A phenylalanine on a loop of the target, a bacterial nucleotidyltransferase, is the most distinctive residue of this site. It has a tyrosine for a neighbour, with a pair of aspartates and a greasy stretch of helix elsewhere on the same face. The structures and binding effects below all came from prediction, so they are presumably sensible estimates, but none was measured.

Target sequence: MKIHIDKKALAEFCRRHRIRKLAFFGSVLRDDFGPASDVDVLVEFESGARVGLIRLAGIENELSELLGRKVDLNTPGCLSPYFRDEVLREAEVVHEQA

Starting minibinder, 93 residues: MKILFDSERLDRAKKKFRRTILKLAKKNPEFIEKIVDYFFDYFEEKGLDPEKVELFARRFLRQFKFFKRYRKKLGFEDLLEHFKFLRELLLDQ

Modelled complex:
Amino acid sequence: MKIHIDKKALAEFCRRHRIRKLAFFGSVLRDDFGPASDVDVLVEFESGARVGLIRLAGIENELSELLGRKVDLNTPGCLSPYFRDEVLREAEVVHEQA
Amino acid sequence: MKILFDSERLDRAKKKFRRTILKLAKKNPEFIEKIVDYFFDYFEEKGLDPEKVELFARRFLRQFKFFKRYRKKLGFEDLLEHFKFLRELLLDQ
Repeated sequence: MKIHIDKKALAEFCRRHRIRKLAFFGSVLRDDFGPASDVDVLVEFESGARVGLIRLAGIENELSELLGRKVDLNTPGCLSPYFRDEVLREAEVVHEQA
Repeated sequence: MKILFDSERLDRAKKKFRRTILKLAKKNPEFIEKIVDYFFDYFEEKGLDPEKVELFARRFLRQFKFFKRYRKKLGFEDLLEHFKFLRELLLDQ
């Protein structure tokens, strides 16, 4: 992984937003990750959490501030079926509730 | 509740969306224009919140990089199915 993660801060962020699982995918996991690259993030919310587009954008902004990088926040349900499984296979989980 | 006084915001979002998606999908500009028009006309008819439509359009555009990354080619049917998929997600809001 090509960025440093404060795991304690990340866990607190996930708890605050009811995020059950948070993973990275895309270039942040590879050698082609550069200073201008977005950080592709995949989150799964707790069962029963209803998160619409406006709240998702707000969470994305907060995570961008936490990581100091522009975040592209995604959920499995919002990913196109054309590439969802490939993203899920590639993703590296960095936070998951027990 | 509809936000009717924000119609200029929706028009600007549509123009920006059109310009960006045409750059990303150069092979079928006529088809892309039809999808853009259908997308925004549909959301205007339904009276959806202009901010939600803008955020949805941004998400649609960002997922083109995943098509390029995980798919070797992007055809007309793929773009249409991707649009239909994301349209249904927006309606579920």

The binder made contact mainly through its third and fourth helices. Its Gln63, Phe66, Phe67 and Tyr70 gathered around that phenylalanine, the target's Phe83, while its Arg62 and Lys65 paired with target carboxylates. Each variant was built on the current lead, initially this design, and compared with it. Mutations always refer to the binder.

The first variant combined R59Q, K65R and F67I on helix 3. Arg59 had hydrogen-bonded to the backbone of target Leu73, Lys65 had bridged target Asp40 and Asp72, and Phe67 had rested against target Tyr82 and Phe83. Predicted affinity fell, and the starting design stayed. Arg65 kept both salt bridges, but Gln59 only grazed target Leu53 and Ile67 reached Phe83 alone. The lost hydrogen bond or the thinner packing may have been responsible.

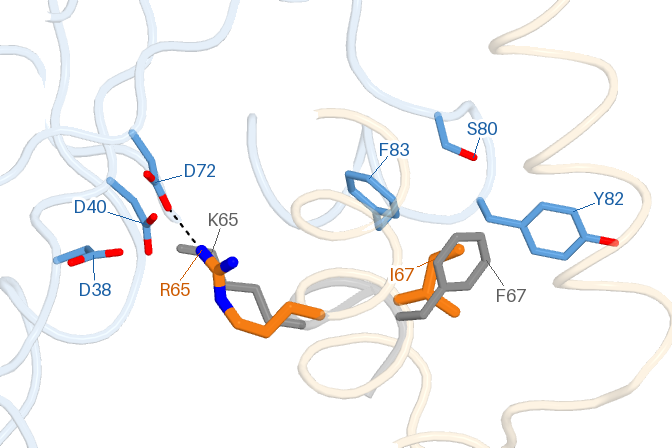
K65R and F67I near target Asp40, Asp72, Tyr82 and Phe83, with old side chains gray, new ones orange and target residues blue. Dashes in these pictures mark polar contacts in a single prediction; a bond that most other predictions lack is treated as absent in the text.

D78P and F85I came next, on helix 4. Asp78 had hardly reached target Tyr82, whereas Phe85 had covered the target from Cys78 to Pro81. The modelled interface improved, making this the current lead. Pro78 lay against Tyr82, and Ile85 kept Cys78 and Pro81. Proline's nonpolar ring plausibly suited an aromatic neighbour better than a carboxylate had, though neither mutation was tried alone.

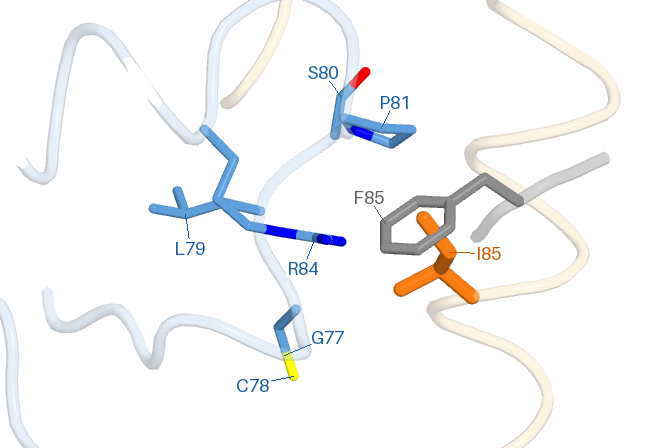
F85I beside target Cys78, Leu79, Ser80 and Pro81.

R62Y and F66R were then paired on helix 3. Arg62 had formed salt bridges to target Glu60 and Asp72, and Phe66 had sat among target Phe25, Asn74, Leu79 and Phe83. The modelled interaction got much weaker, and both were dropped. Tyr62 hydrogen-bonded to target Asp38 but could not replace the charge pairs. Arg66 bridged Asp40 and Asp72, while the binder's Lys65 lost Asp72. The new arginine may have competed with that lysine while bringing charge into a largely nonpolar spot.

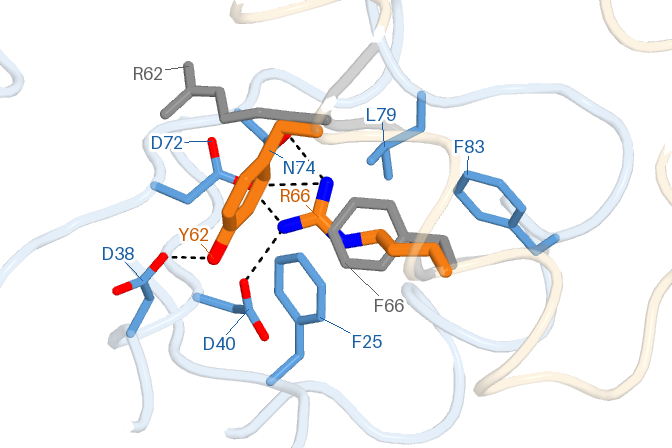
F66R and R62Y among target Phe25, Asp38, Asp40, Asp72 and Phe83.

Another variant carried L55T, F67H and E81V. On helix 3, Leu55 had touched target Leu53, Ile54 and Ala57, and Phe67 target Ser80, Tyr82 and Phe83. On helix 4, Glu81 had met target Pro81. Predicted affinity rose, and all three were carried forward. Thr55 kept Leu53 and Ile54, His67 kept Phe83, and Val81 touched both Pro81 and Tyr82. The binder's His82 also gained a hydrogen bond to the backbone of target Cys78. A better nonpolar fit along this loop is one possible explanation, but the credit belongs to the set.

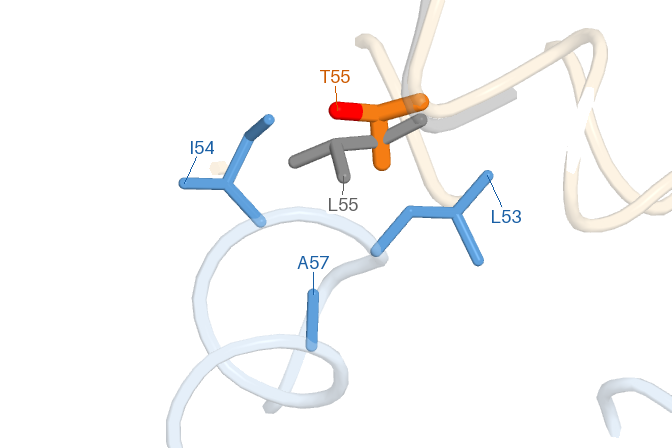
L55T facing target Leu53, Ile54 and Ala57.

F66Y, H67K and D92E followed. Phe66 had been touching target Phe25 and Phe83, His67 had also touched Phe83, and Asp92 in the binder's tail had paired with target Arg50. The modelled interface deteriorated sharply, leaving the current lead in place. The binder could not be positioned reliably, so contacts offered no explanation. An added hydroxyl and a positive charge near those target rings may have been unwelcome.

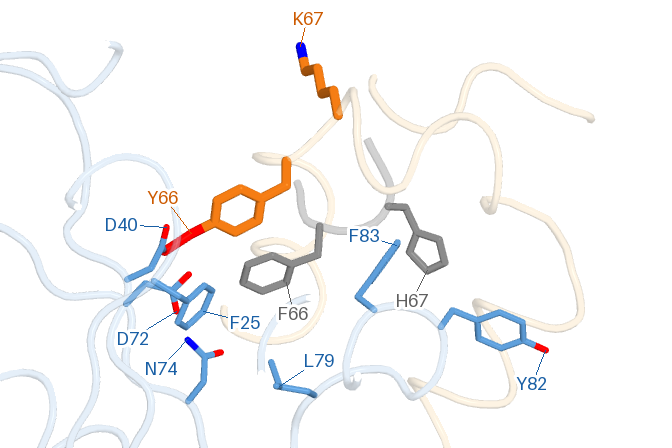
F66Y and H67K near target Phe25, Leu79, Tyr82 and Phe83.

R59H with R62F replaced two helix 3 arginines. Both had bridged target Glu60 and Asp72, and Arg59 had also bonded to the Leu73 backbone. Predicted affinity fell steeply, with no trustworthy binding geometry, and the pair was discarded. Removing both charges at once probably left those carboxylates short of partners.

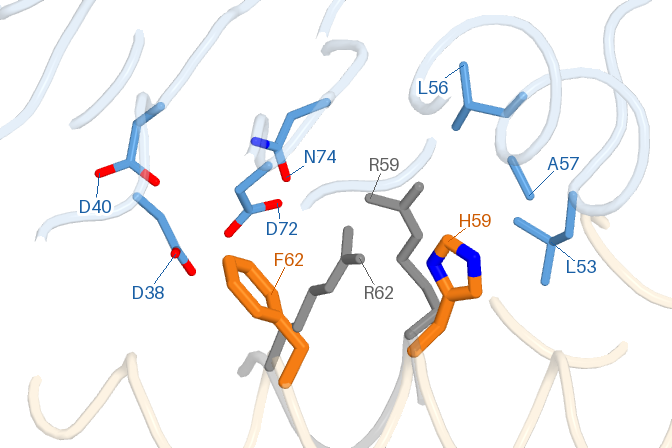
R62F and R59H, with the variant laid onto the earlier design's pose, near target Asp38, Leu53, Leu56 and Asp72.

F66L on its own swapped out the ring that lay against target Phe25 and Phe83. The modelled interaction got weaker, so phenylalanine stayed. Leu66 reached only Phe83, and the binder's Lys65 lost both its salt bridges. Leucine is hydrophobic too, but it apparently could not span the gap as a broad, flat ring did.

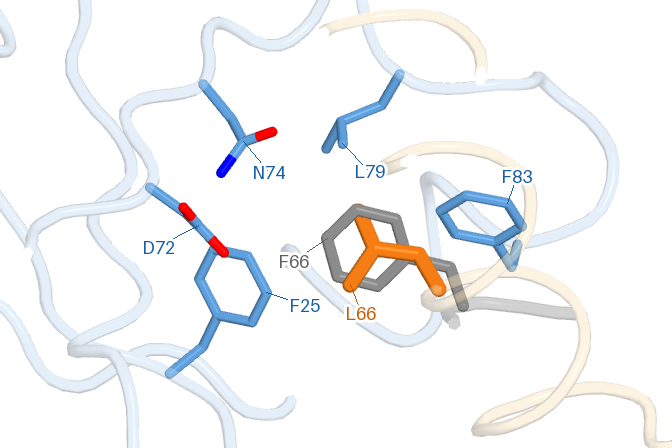
F66L beside target Phe25, Leu79 and Phe83.

F66R was next combined with L86Y, changing that same ring and a helix 4 leucine that had touched target Leu53. The result was a large fall in predicted affinity, and neither was kept. Tyr86 added a hydrogen bond to the target's Cys78 backbone. Arg66 still touched both target rings and bridged Asp40 and Asp72, but the binder's Lys65 lost those same partners. As in the earlier F66R variant, the arginine seemed to take over existing salt bridges more than add to them.

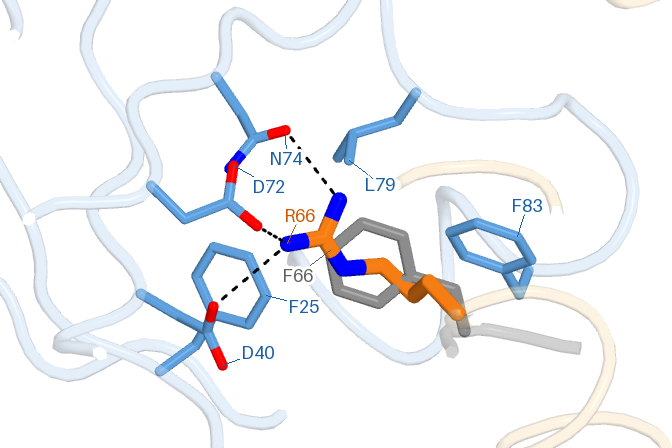
F66R among target Phe25, Asp40, Asp72, Asn74 and Phe83.

F66V put a short, branched side chain where Phe66 had met target Phe25 and Phe83. The modelled interface deteriorated badly, and the current lead stood. Val66 touched only Phe83. It fared worse than leucine, as might be expected of a residue that fills less space and is less comfortable in a helix.

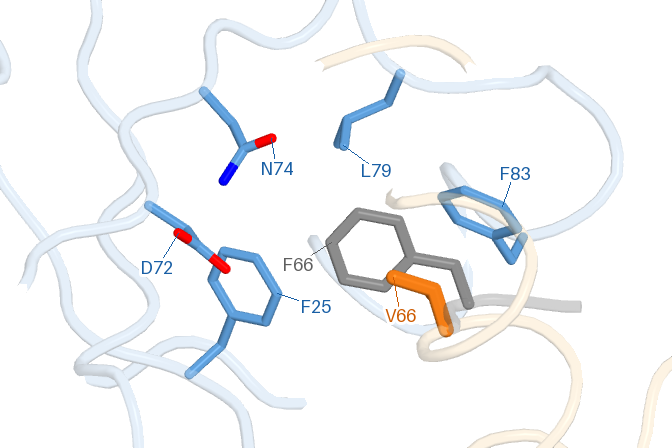
F66V near target Phe25, Leu79 and Phe83.

Q93D altered the binder's C-terminal residue, which had rested on target Gly52. Predicted affinity was essentially unchanged, and the mutation was not adopted. Asp93 hydrogen-bonded to the backbone of target Leu53, Ile54 and Arg55, a natural role for a carboxylate at the start of a helix. However, the binder's Asp92 lost target Arg50 and its Leu90 lost target Ile54, so gains and losses may have cancelled.

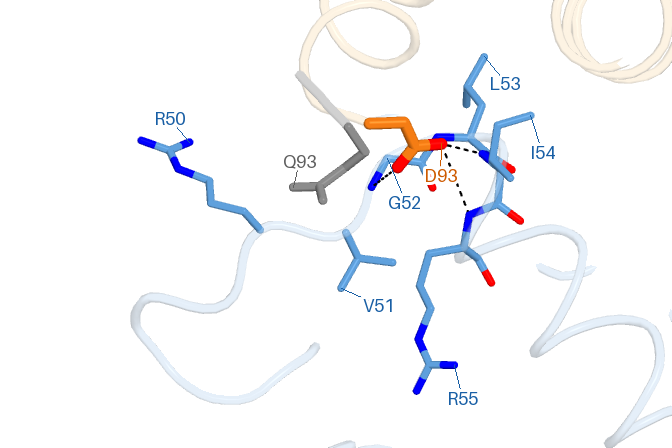
Q93D beside target Arg50, Gly52, Leu53, Ile54 and Arg55.

R59F exchanged the helix 3 arginine that had bridged target Glu60 and Asp72 and bonded to the Leu73 backbone. The modelled interaction got stronger, and this became the current lead. Phe59 settled against target Leu53, Leu56 and Ala57, and the binder's Arg58 gained contact with Ala57. Position 59 thus had a hydrophobic patch within reach, and covering it seemed worth more than the polar contacts surrendered. The binder's Arg62 still served both carboxylates, which may explain the contrast with R59H plus R62F.

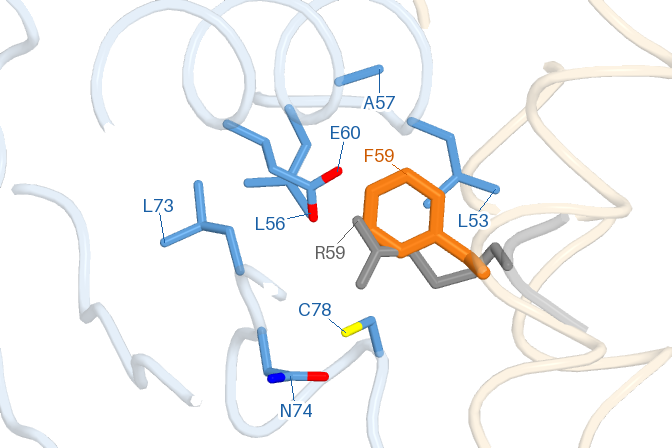
R59F among target Leu53, Leu56, Ala57 and Glu60.

F59Y, Q63R and Y70F were tried together on helix 3. Phe59 had covered that patch, Gln63 had touched target Phe83, and Tyr70 had lain against target Phe83, Glu86, Val87 and Glu90, hydrogen-bonding to the last. Predicted affinity dropped heavily, and the variant was set aside. No dependable pose emerged to show why. A hydroxyl in the greasy patch, a charge beside Phe83 and the missing Glu90 bond were all candidates.

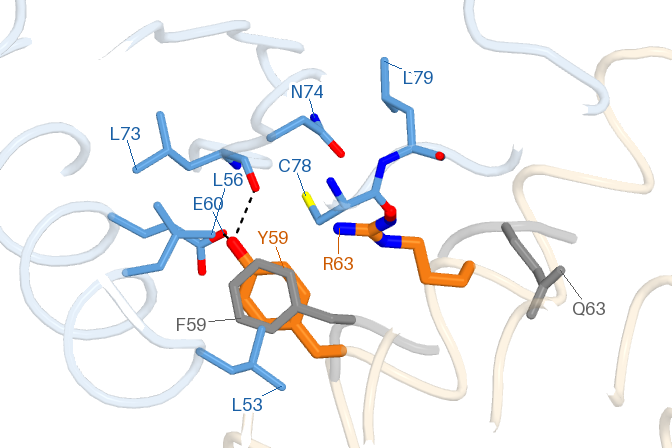
F59Y and Q63R near target Leu53, Leu56, Cys78 and Leu79.

R62T shortened the side chain that had bridged target Glu60 and Asp72 and now also bonded to the Leu73 backbone. The modelled interaction got far weaker, so arginine remained. Thr62 merely touched Asp72, and the binder's Arg58 lost target Ala57. This single mutation suggested that position 62 needed reach and positive charge, consistent with the variants carrying tyrosine or phenylalanine there.

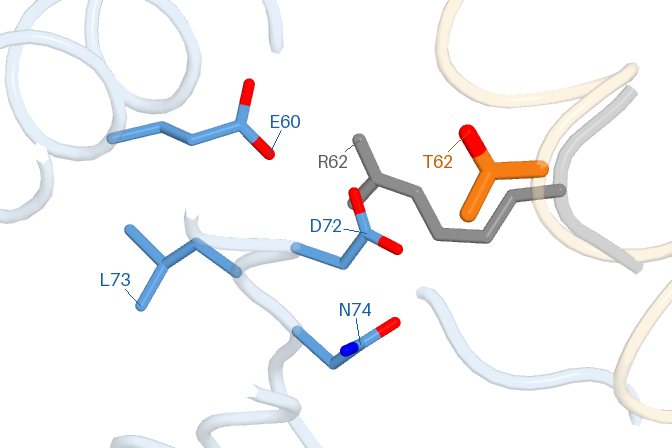
R62T facing target Glu60, Asp72 and Leu73.

R58K was paired with F66L. Arg58, on helix 3, had bridged target Glu60 and hydrogen-bonded to Asn61 and the Ala57 backbone. Phe66 had been touching target Phe25, Asn74, Leu79 and Phe83. Predicted affinity fell, and the current lead held. Lys58 kept just the salt bridge, perhaps because an amine cannot spread hydrogen bonds as widely as a guanidinium group, and Leu66 kept just Phe83.

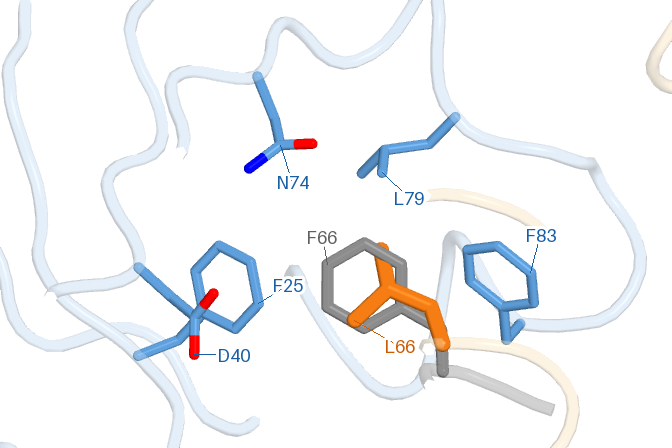
F66L near target Phe25, Asn74, Leu79 and Phe83.

F66L was then made alone in the same background, replacing the ring with those same target neighbours. The modelled interface deteriorated, and the mutation was again left out. Leu66 lost Phe25, Asn74 and Leu79. That could have accounted for the preceding result, leaving the effect of R58K uncertain.

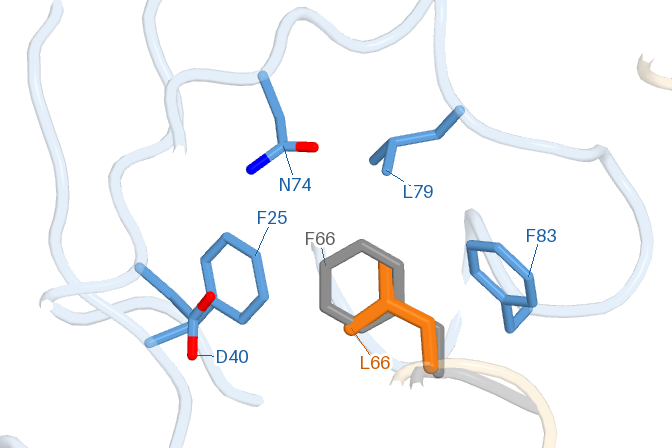
F66L with target Phe25, Asp40, Asn74, Leu79 and Phe83.

Another variant joined R62T, H82I and Q93D. Arg62 had held target Glu60, Asp72 and Leu73. His82, on helix 4, had bonded to the target's Cys78 backbone and touched Ser80, while Gln93 had only brushed target Gly52 and Arg55. The modelled interaction got much weaker, with no reliable placement, and nothing was carried forward. R62T had been very costly alone, so it was the likeliest cause.

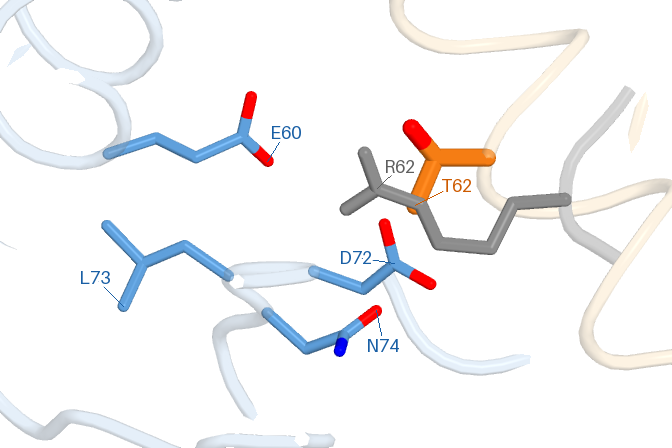
R62T near target Glu60, Asp72, Leu73 and Asn74.

F66L also appeared with P78A and L89I on helix 4. Phe66 had occupied its spot beside target Phe25 and Phe83, Pro78 had touched target Tyr82, and Leu89 had met target Leu53 and Cys78, with a backbone hydrogen bond to Leu53. Predicted affinity fell, and the current lead was retained. Ala78 and Ile89 preserved those contacts, with Ile89 adding target Gly52. Leu66 reached both rings this time but missed Asn74 and Leu79, and the binder's Lys65 lost target Asp40. Poorer filling at position 66 was again the simplest reading.

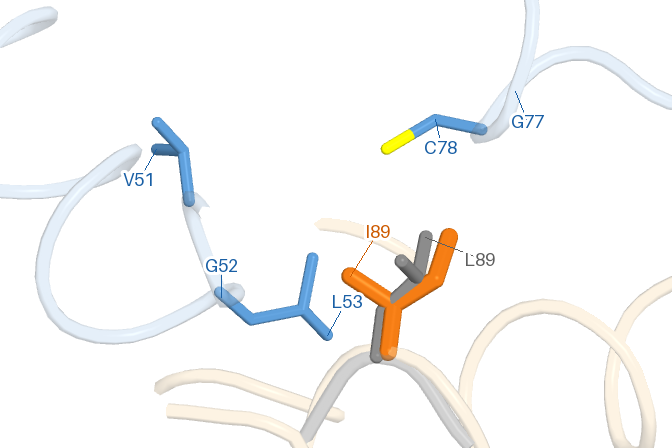
L89I beside target Gly52, Leu53 and Cys78.

The best design overall was the R59F variant, carrying L55T, R59F, F67H, D78P, E81V and F85I. Its predicted interface was confident and far better than the starting one.

Final sequence: MKILFDSERLDRAKKKFRRTILKLAKKNPEFIEKIVDYFFDYFEEKGLDPEKVETFARFFLRQFKFHKRYRKKLGFEPLLVHFKILRELLLDQ

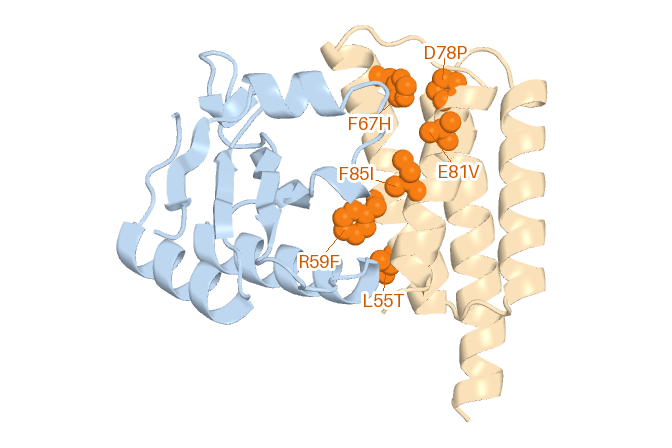
The whole final complex, with the target pale blue, the binder pale orange and side chains that differ from the start as orange spheres.

For this target, the predictions favor two hydrophobic anchors with positive charge between them. Binder position 66 did best as phenylalanine, against target Phe25, Leu79 and Phe83, and position 59 preferred phenylalanine to arginine, against target Leu53, Leu56 and Ala57. Between them, binder Arg62 supplied the long, cationic side chain for target Glu60 and Asp72.

With less direct evidence, the predictions also favor keeping binder Arg58 and Lys65 by the target's carboxylates, Tyr70 reaching target Glu90, and compact nonpolar residues at binder positions 78, 81 and 85 along the target stretch from Cys78 to Tyr82. They argue against smaller side chains at 66 and against losing the arginine at 62. Every variant with a polar or charged residue at 66 also fared poorly, though always alongside other mutations, and extra hydrogen bonds from the binder's tail brought no net predicted gain.